Designing a minibinder against the bacterial ribosomal protein S18 acetylase RimI

Target sequence: MSMIVSATENDREEILELYRMQKGREFCPWSDDYPSDETISFDLSRDSLFVMKENEKIIAAISIEKDDDVDALDCWDKDLLPGGELARVAVDPSSQSRGIGRQLMEYGMRVLKERGFKSVHFLVNKKNIKAIKCYAPFGFNVVGECFMYDQDFFCYEKALDSFSLKQN

Starting binder: MLERLRGMTLEEAAAALAEAAALVEGGSVEVEESETEVTILLRYKTKGGKPVQELLFSDKNDPEEVARAFAFAIEALERAR

Here is the predicted structure of the unmutated complex.
Amino acid sequence: MSMIVSATENDREEILELYRMQKGREFCPWSDDYPSDETISFDLSRDSLFVMKENEKIIAAISIEKDDDVDALDCWDKDLLPGGELARVAVDPSSQSRGIGRQLMEYGMRVLKERGFKSVHFLVNKKNIKAIKCYAPFGFNVVGECFMYDQDFFCYEKALDSFSLKQN
Amino acid sequence: MLERLRGMTLEEAAAALAEAAALVEGGSVEVEESETEVTILLRYKTKGGKPVQELLFSDKNDPEEVARAFAFAIEALERAR
């Protein structure tokens, strides 16, 4: 059994260690300086850092980001505003190929919908074929492209009302 | 609790979870079944009023893991009551 929950301050060191395990991954420009303790503090202050736990160990993380430069891109559908951004997906290298990325994205989209966002959006490096294939079953729309953070990205967007089944 | 959940169908366990959620402020539960997984989306407010959302995944072909997921969710709701 695995579970996705909001991270707490007690999770900080384990999350930072998870982020450092990502260094050297293809299309992952992460370093000792990013994501940082300040990154974690920013996400925690907005209740926007979520972790997957298995056997009381953090094996994955995802964040809801607030990035004004991404929000300012004109590719986002104006009828789907406000849109929320998912970012900083990290999966323990020993836990790859288990569908964890899908589970993180599903959770993040549910949080965004609960918070009143009409859409989810995020950037994917155009050369990151593994991530593109991982996300394909969700039916995200490629609504634009951008160059940002020294990378060429596809801009992905999906309306969150497509999750709007009556459930309780 | 876990022993009782082991003897339940998915429908019975979901009903027990829904009853527990009904006793807690902001409590709601969604139980879904896919080809491979049983998922539980649990929402409630803590005694301090903080909203919580938890998403639990279990292998639908592992009845013990499924029962543990339901037990975990019910116990979380009981603590928030």

All structures and binding outcomes here are computer predictions, not measurements.

What happens with F72P, in the binder's third helix, where phenylalanine rests against target M1 and M3?

Result: Predicted binding is far weaker, and the binder cannot be placed reliably. Proline probably disrupts the helix as well as removing the aromatic contact. The starting design stays.

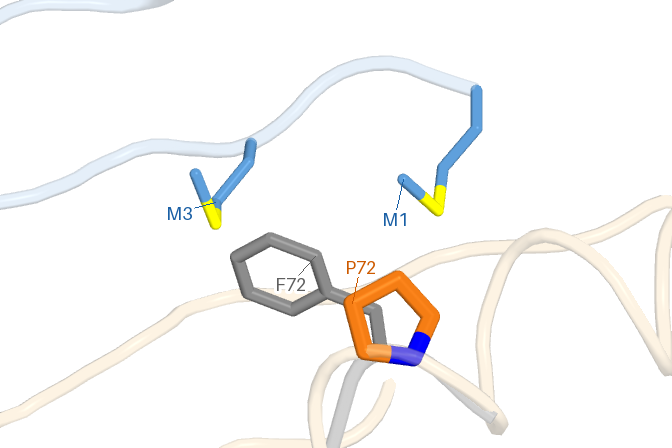
F72P laid onto the earlier pose near target M1 and M3, with the old side chain gray, the new one orange and target residues blue. Throughout, dashed lines are the polar contacts of just the one model drawn; the text follows the consensus of the predictions, so the two can differ.

How does T46N/Q53L fare? Binder T46, in strand 2, has no lasting target contact, while Q53, in strand 3, touches target Y107 and makes a backbone hydrogen bond to it.

Result: Predicted binding is stronger, and both mutations carry forward. L53 keeps those contacts and adds target R110 and V111, while binder K50 gains a salt bridge to target D47. Leucine's wider nonpolar contact is a plausible cause, though neither mutation is tested alone.

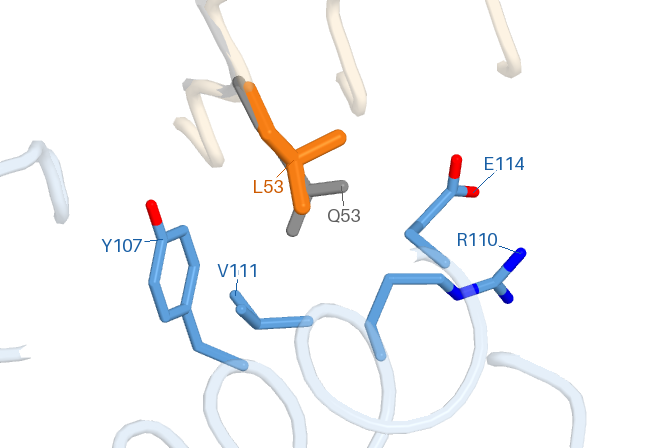
Q53L with target Y107, R110, V111 and E114.

What about F57S/A69T? Binder F57, in strand 3, pairs its backbone with target S2 and nestles against target I4, M52 and Q103. Binder A69, in helix 3, touches target M1.

Result: The design is predicted to bind far more weakly, and no dependable pose emerges. Losing the ring may matter, but the two effects cannot be separated.

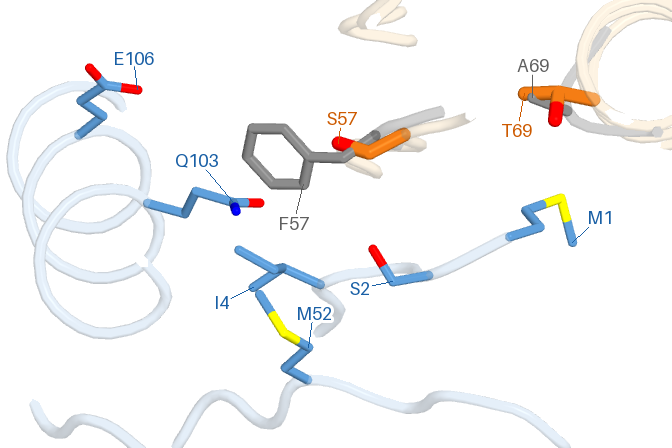
F57S/A69T with target M1, S2, I4, M52 and Q103.

What does R43N/F57W do? It enlarges the ring facing target I4, M52 and Q103, and replaces a strand 2 arginine that forms a salt bridge with target E114 near the like-charged R110.

Result: Predicted binding weakens sharply, leaving the arrangement uncertain. Tryptophan may be too bulky, the salt bridge may be missed, or both.

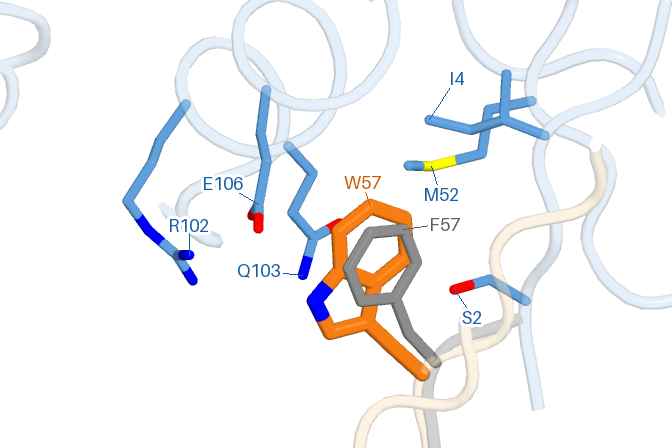
F57W with target S2, I4, M52 and Q103.

Binder E32, in strand 1, lies against target L165 and K166. What follows from E32Y?

Result: Predicted binding is weaker. Tyrosine retains only the L165 contact, and binder L53 loses touch with target R110. An acidic side chain may better suit the neighborhood of the target's lysine.

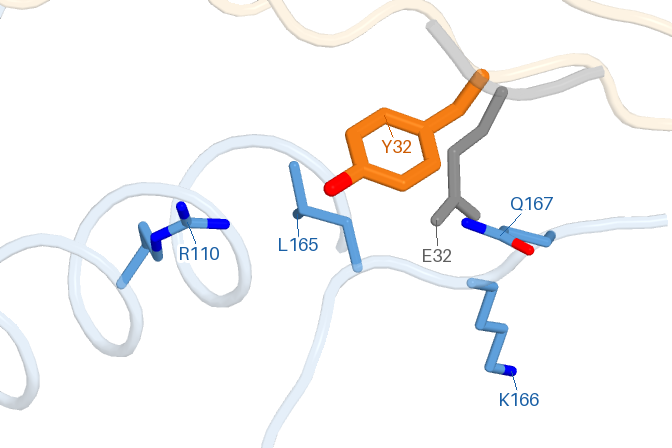
E32Y with target R110, L165, K166 and Q167.

Binder L55, in strand 3, pairs its backbone with target I4 and leans on target Y107. How does L55M compare?

Result: Predicted binding is far stronger, and L55M joins the best design so far. Methionine keeps the same partners, and binder E30 gains contact with target Q167. Its flexible chain may fit better, but the contacts hardly explain so large a gain.

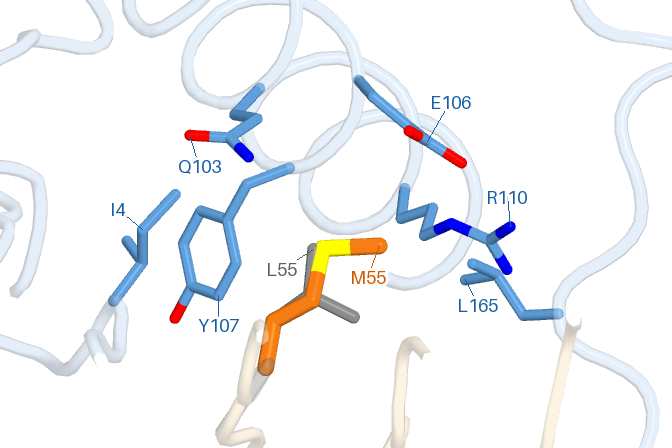
L55M with target I4, Q103, E106 and Y107.

What comes of V29A/A69I? Binder V29, in strand 1, only grazes target Q167 and N168, and A69 meets target M1.

Result: This pair weakens predicted binding. I69 still meets M1, but A29 has no stable partner and binder E30 loses target Q167. Crowding by isoleucine or a less stable strand could be responsible.

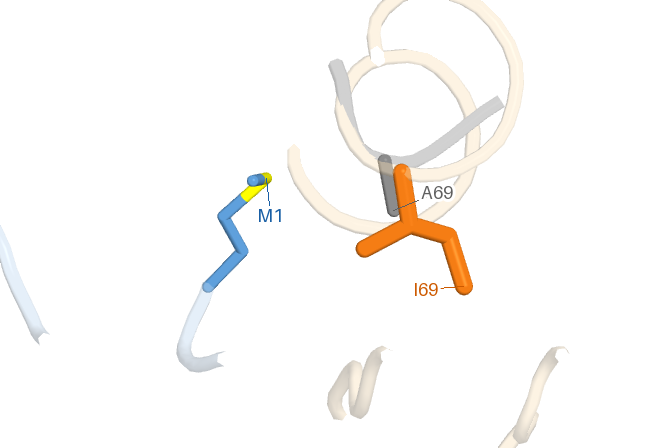
A69I with target M1.

How about E54Q/F57R, both in strand 3? Binder E54 touches target V5, and F57 covers target I4, M52 and Q103.

Result: Binding is predicted to be much weaker. Q54 still touches V5. R57 gains a hydrogen bond to target Q103 and a salt bridge to E106, but leaves I4 and M52 and approaches the positive R102. Binder E37 also loses its bonds to target R102 and Q103. The new polar contacts apparently cannot replace what is lost.

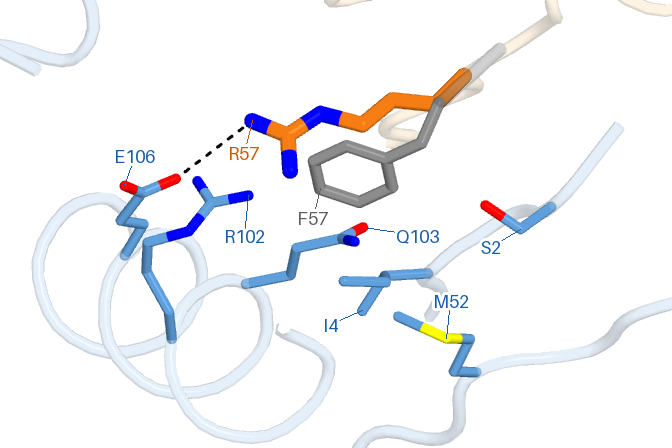
F57R with target I4, M52, R102, Q103 and E106.

Where does S28T/M55R lead? Binder S28, in strand 1, has no consistent target partner, while M55 pairs with target I4 and touches Y107.

Result: Predicted binding is far weaker. R55 preserves both contacts, yet binder E37 loses target R102 and Q103, and binder E30 loses target Q167. A charge in this partly nonpolar site may unsettle the interface, though S28T could contribute.

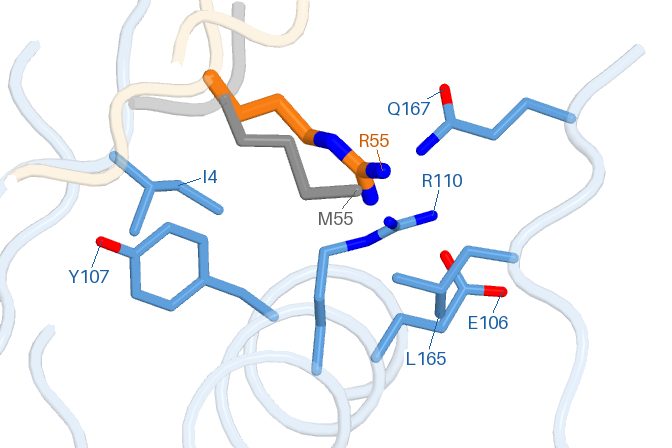
M55R with target I4, E106, Y107 and R110.

What is the effect of E37D/F57S? Binder E37, in strand 2, forms a salt bridge with target R102 and a hydrogen bond with Q103. The F57 ring meets target I4, M52 and Q103.

Result: Much weaker binding is predicted. D37 merely brushes Q103, and S57 keeps only its backbone bond to target S2. Binder M55 gains contacts with target I4 and Q103, seemingly too little to offset two shortened side chains.

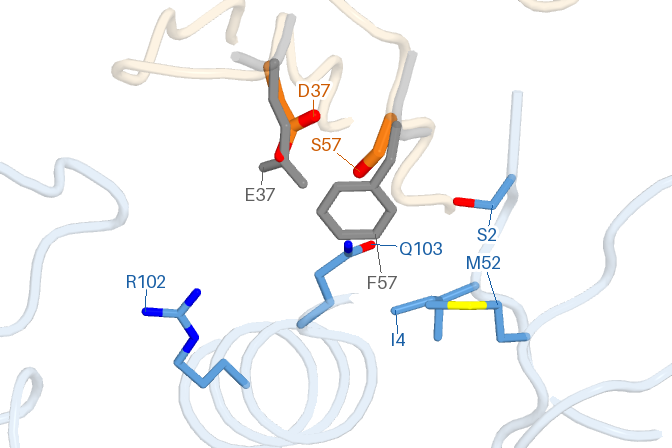
E37D/F57S with target S2, I4, M52, R102 and Q103.

In the best design so far, L53 sits against target Y107 and V111. What does L53S change?

Result: Predicted binding weakens. Serine keeps the backbone hydrogen bond to Y107 but loses the packing against both residues, suggesting that nonpolar bulk matters here.

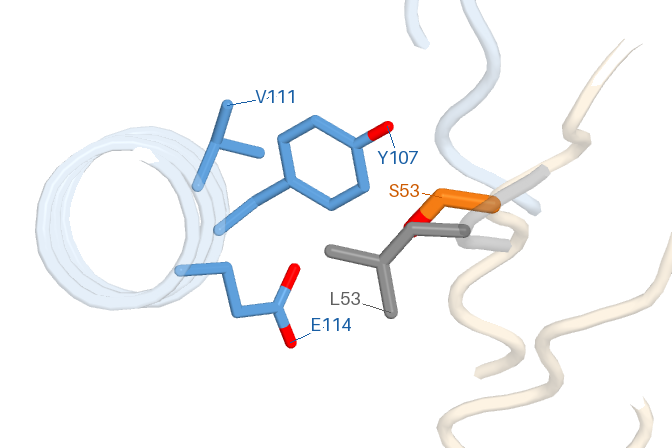
L53S with target Y107, V111 and E114.

And F57G, at the binder position facing target I4, M52 and Q103?

Result: Predicted binding is far weaker. The backbone bond to target S2 survives, but the ring's contacts vanish, as do binder E37's bonds to target R102 and Q103. This single mutation suggests that the ring is an anchor, although glycine may also loosen the strand.

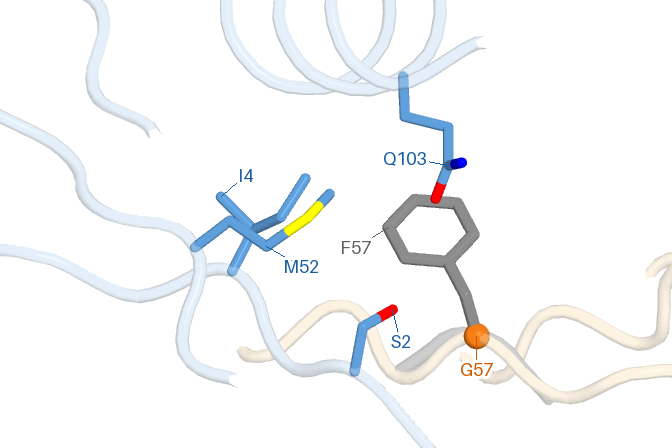
F57G with target S2, I4, M52 and Q103.

How does V29S/L53S behave? Binder V29 skims target Q167 and N168, while L53 contacts target Y107 and V111.

Result: The prediction is for far weaker binding. S53 keeps only its backbone bond, S29 makes no lasting contact, and binder E30 loses target Q167. The loss exceeds that of L53S alone, so valine may help by supporting strand 1.

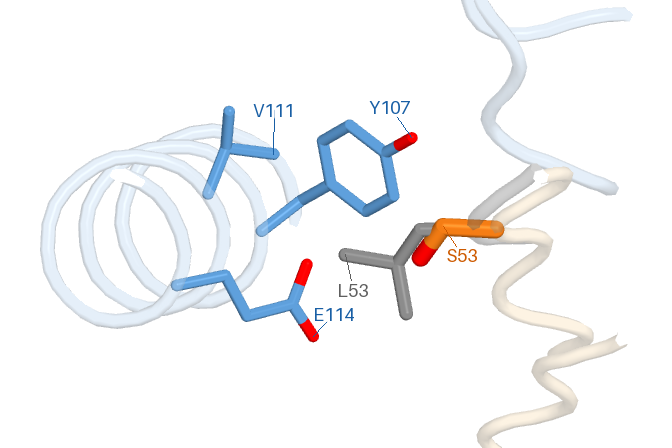
L53S beside target Y107, V111 and E114.

What happens with S28Y/E30D, in strand 1? Binder S28 has no regular target contact, while E30 forms a salt bridge with target R110 and touches Q167.

Result: Predicted binding is essentially unchanged, and neither mutation is kept. Y28 finds no steady partner and D30 only grazes target L165. The salt bridge seems dispensable, unless tyrosine compensates indirectly.

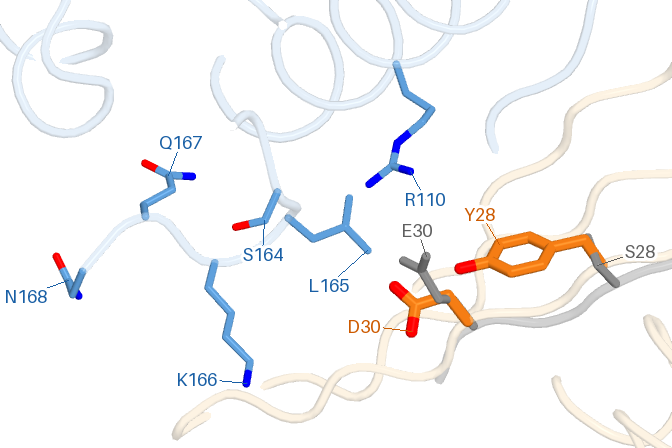
S28Y/E30D with target R110, L165 and Q167.

Binder A69 sits against target M1. What does A69F bring?

Result: Predicted binding becomes far weaker, with no trustworthy placement of the binder. As the designs carrying threonine or isoleucine here also lose ground, there is probably room for only a small side chain.

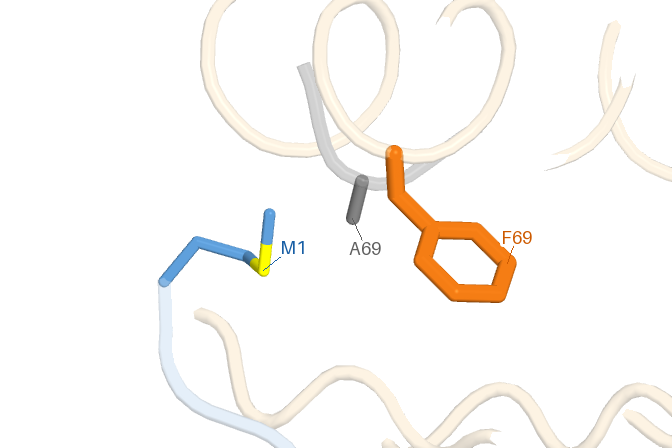
A69F laid onto the earlier pose near target M1.

What about V29A/F57G, changing the valine that brushes target Q167 and N168 and the ring that meets target I4, M52 and Q103?

Result: Far weaker binding is predicted, and the pose is unresolved. F57G alone causes a large loss, so the part played by V29A is unclear.

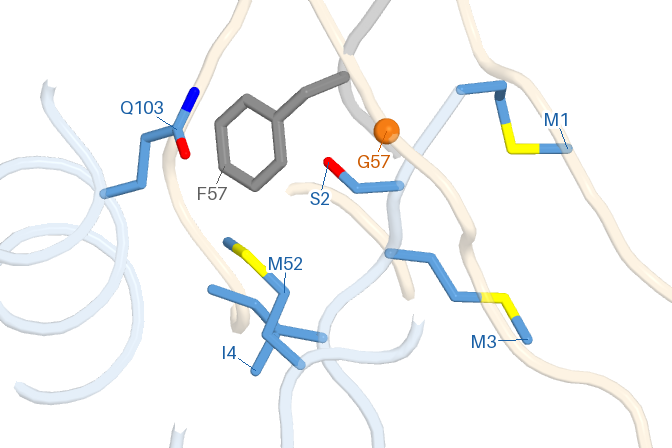
F57G laid onto the earlier pose near target S2, I4, M52 and Q103.

How does R43Y/S58A compare? Binder R43 forms a salt bridge with target E114, and S58, in strand 3, has no persistent target contact.

Result: Predicted binding strengthens, and both mutations are kept. Y43 lies against E114 and hydrogen bonds to target R110, while A58 finds no steady partner. Binder K50 adds packing against target D47, although some contacts lapse, including binder E37's salt bridge to target R102. Removing a positive charge near R110 may help, but neither mutation is isolated.

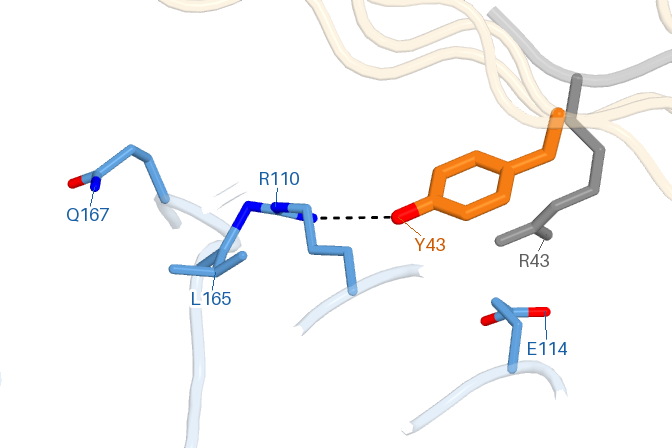
R43Y with target R110, E114, L165 and Q167.

The best design overall carries R43Y/T46N/Q53L/L55M/S58A and is predicted to bind far more strongly than the start, with a confidently modelled interface.

Final binder: MLERLRGMTLEEAAAALAEAAALVEGGSVEVEESETEVTILLYYKNKGGKPVLEMLFADKNDPEEVARAFAFAIEALERAR

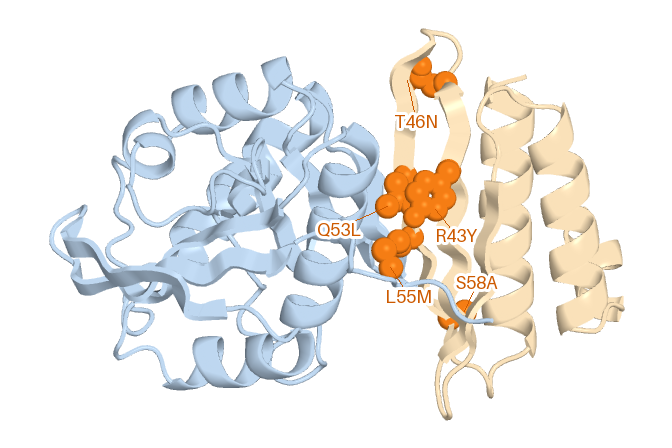
The final complex, with the target pale blue, the binder pale orange and side chains that differ from the start as orange spheres.

Against RimI, the predictions favor a binder whose strand 3 pairs with the backbone of target S2 and I4 and presents nonpolar side chains. They prefer phenylalanine at binder position 57 against target I4, M52 and Q103, methionine at 55 against target Y107, and leucine at 53 against target Y107 and V111. In helix 3, they favor a small A69 beside target M1 and keeping F72 beside target M3. Glutamate at binder position 32 does better than tyrosine, and tyrosine at 43 appears to suit target R110 and E114, though it is tested only alongside S58A.

The predictions argue against proline at 72, bulk at 69, serine at 53 and losing the ring at 57. On the less certain evidence of paired mutations, they also discourage tryptophan at 57, arginine at 55 and shrinking V29.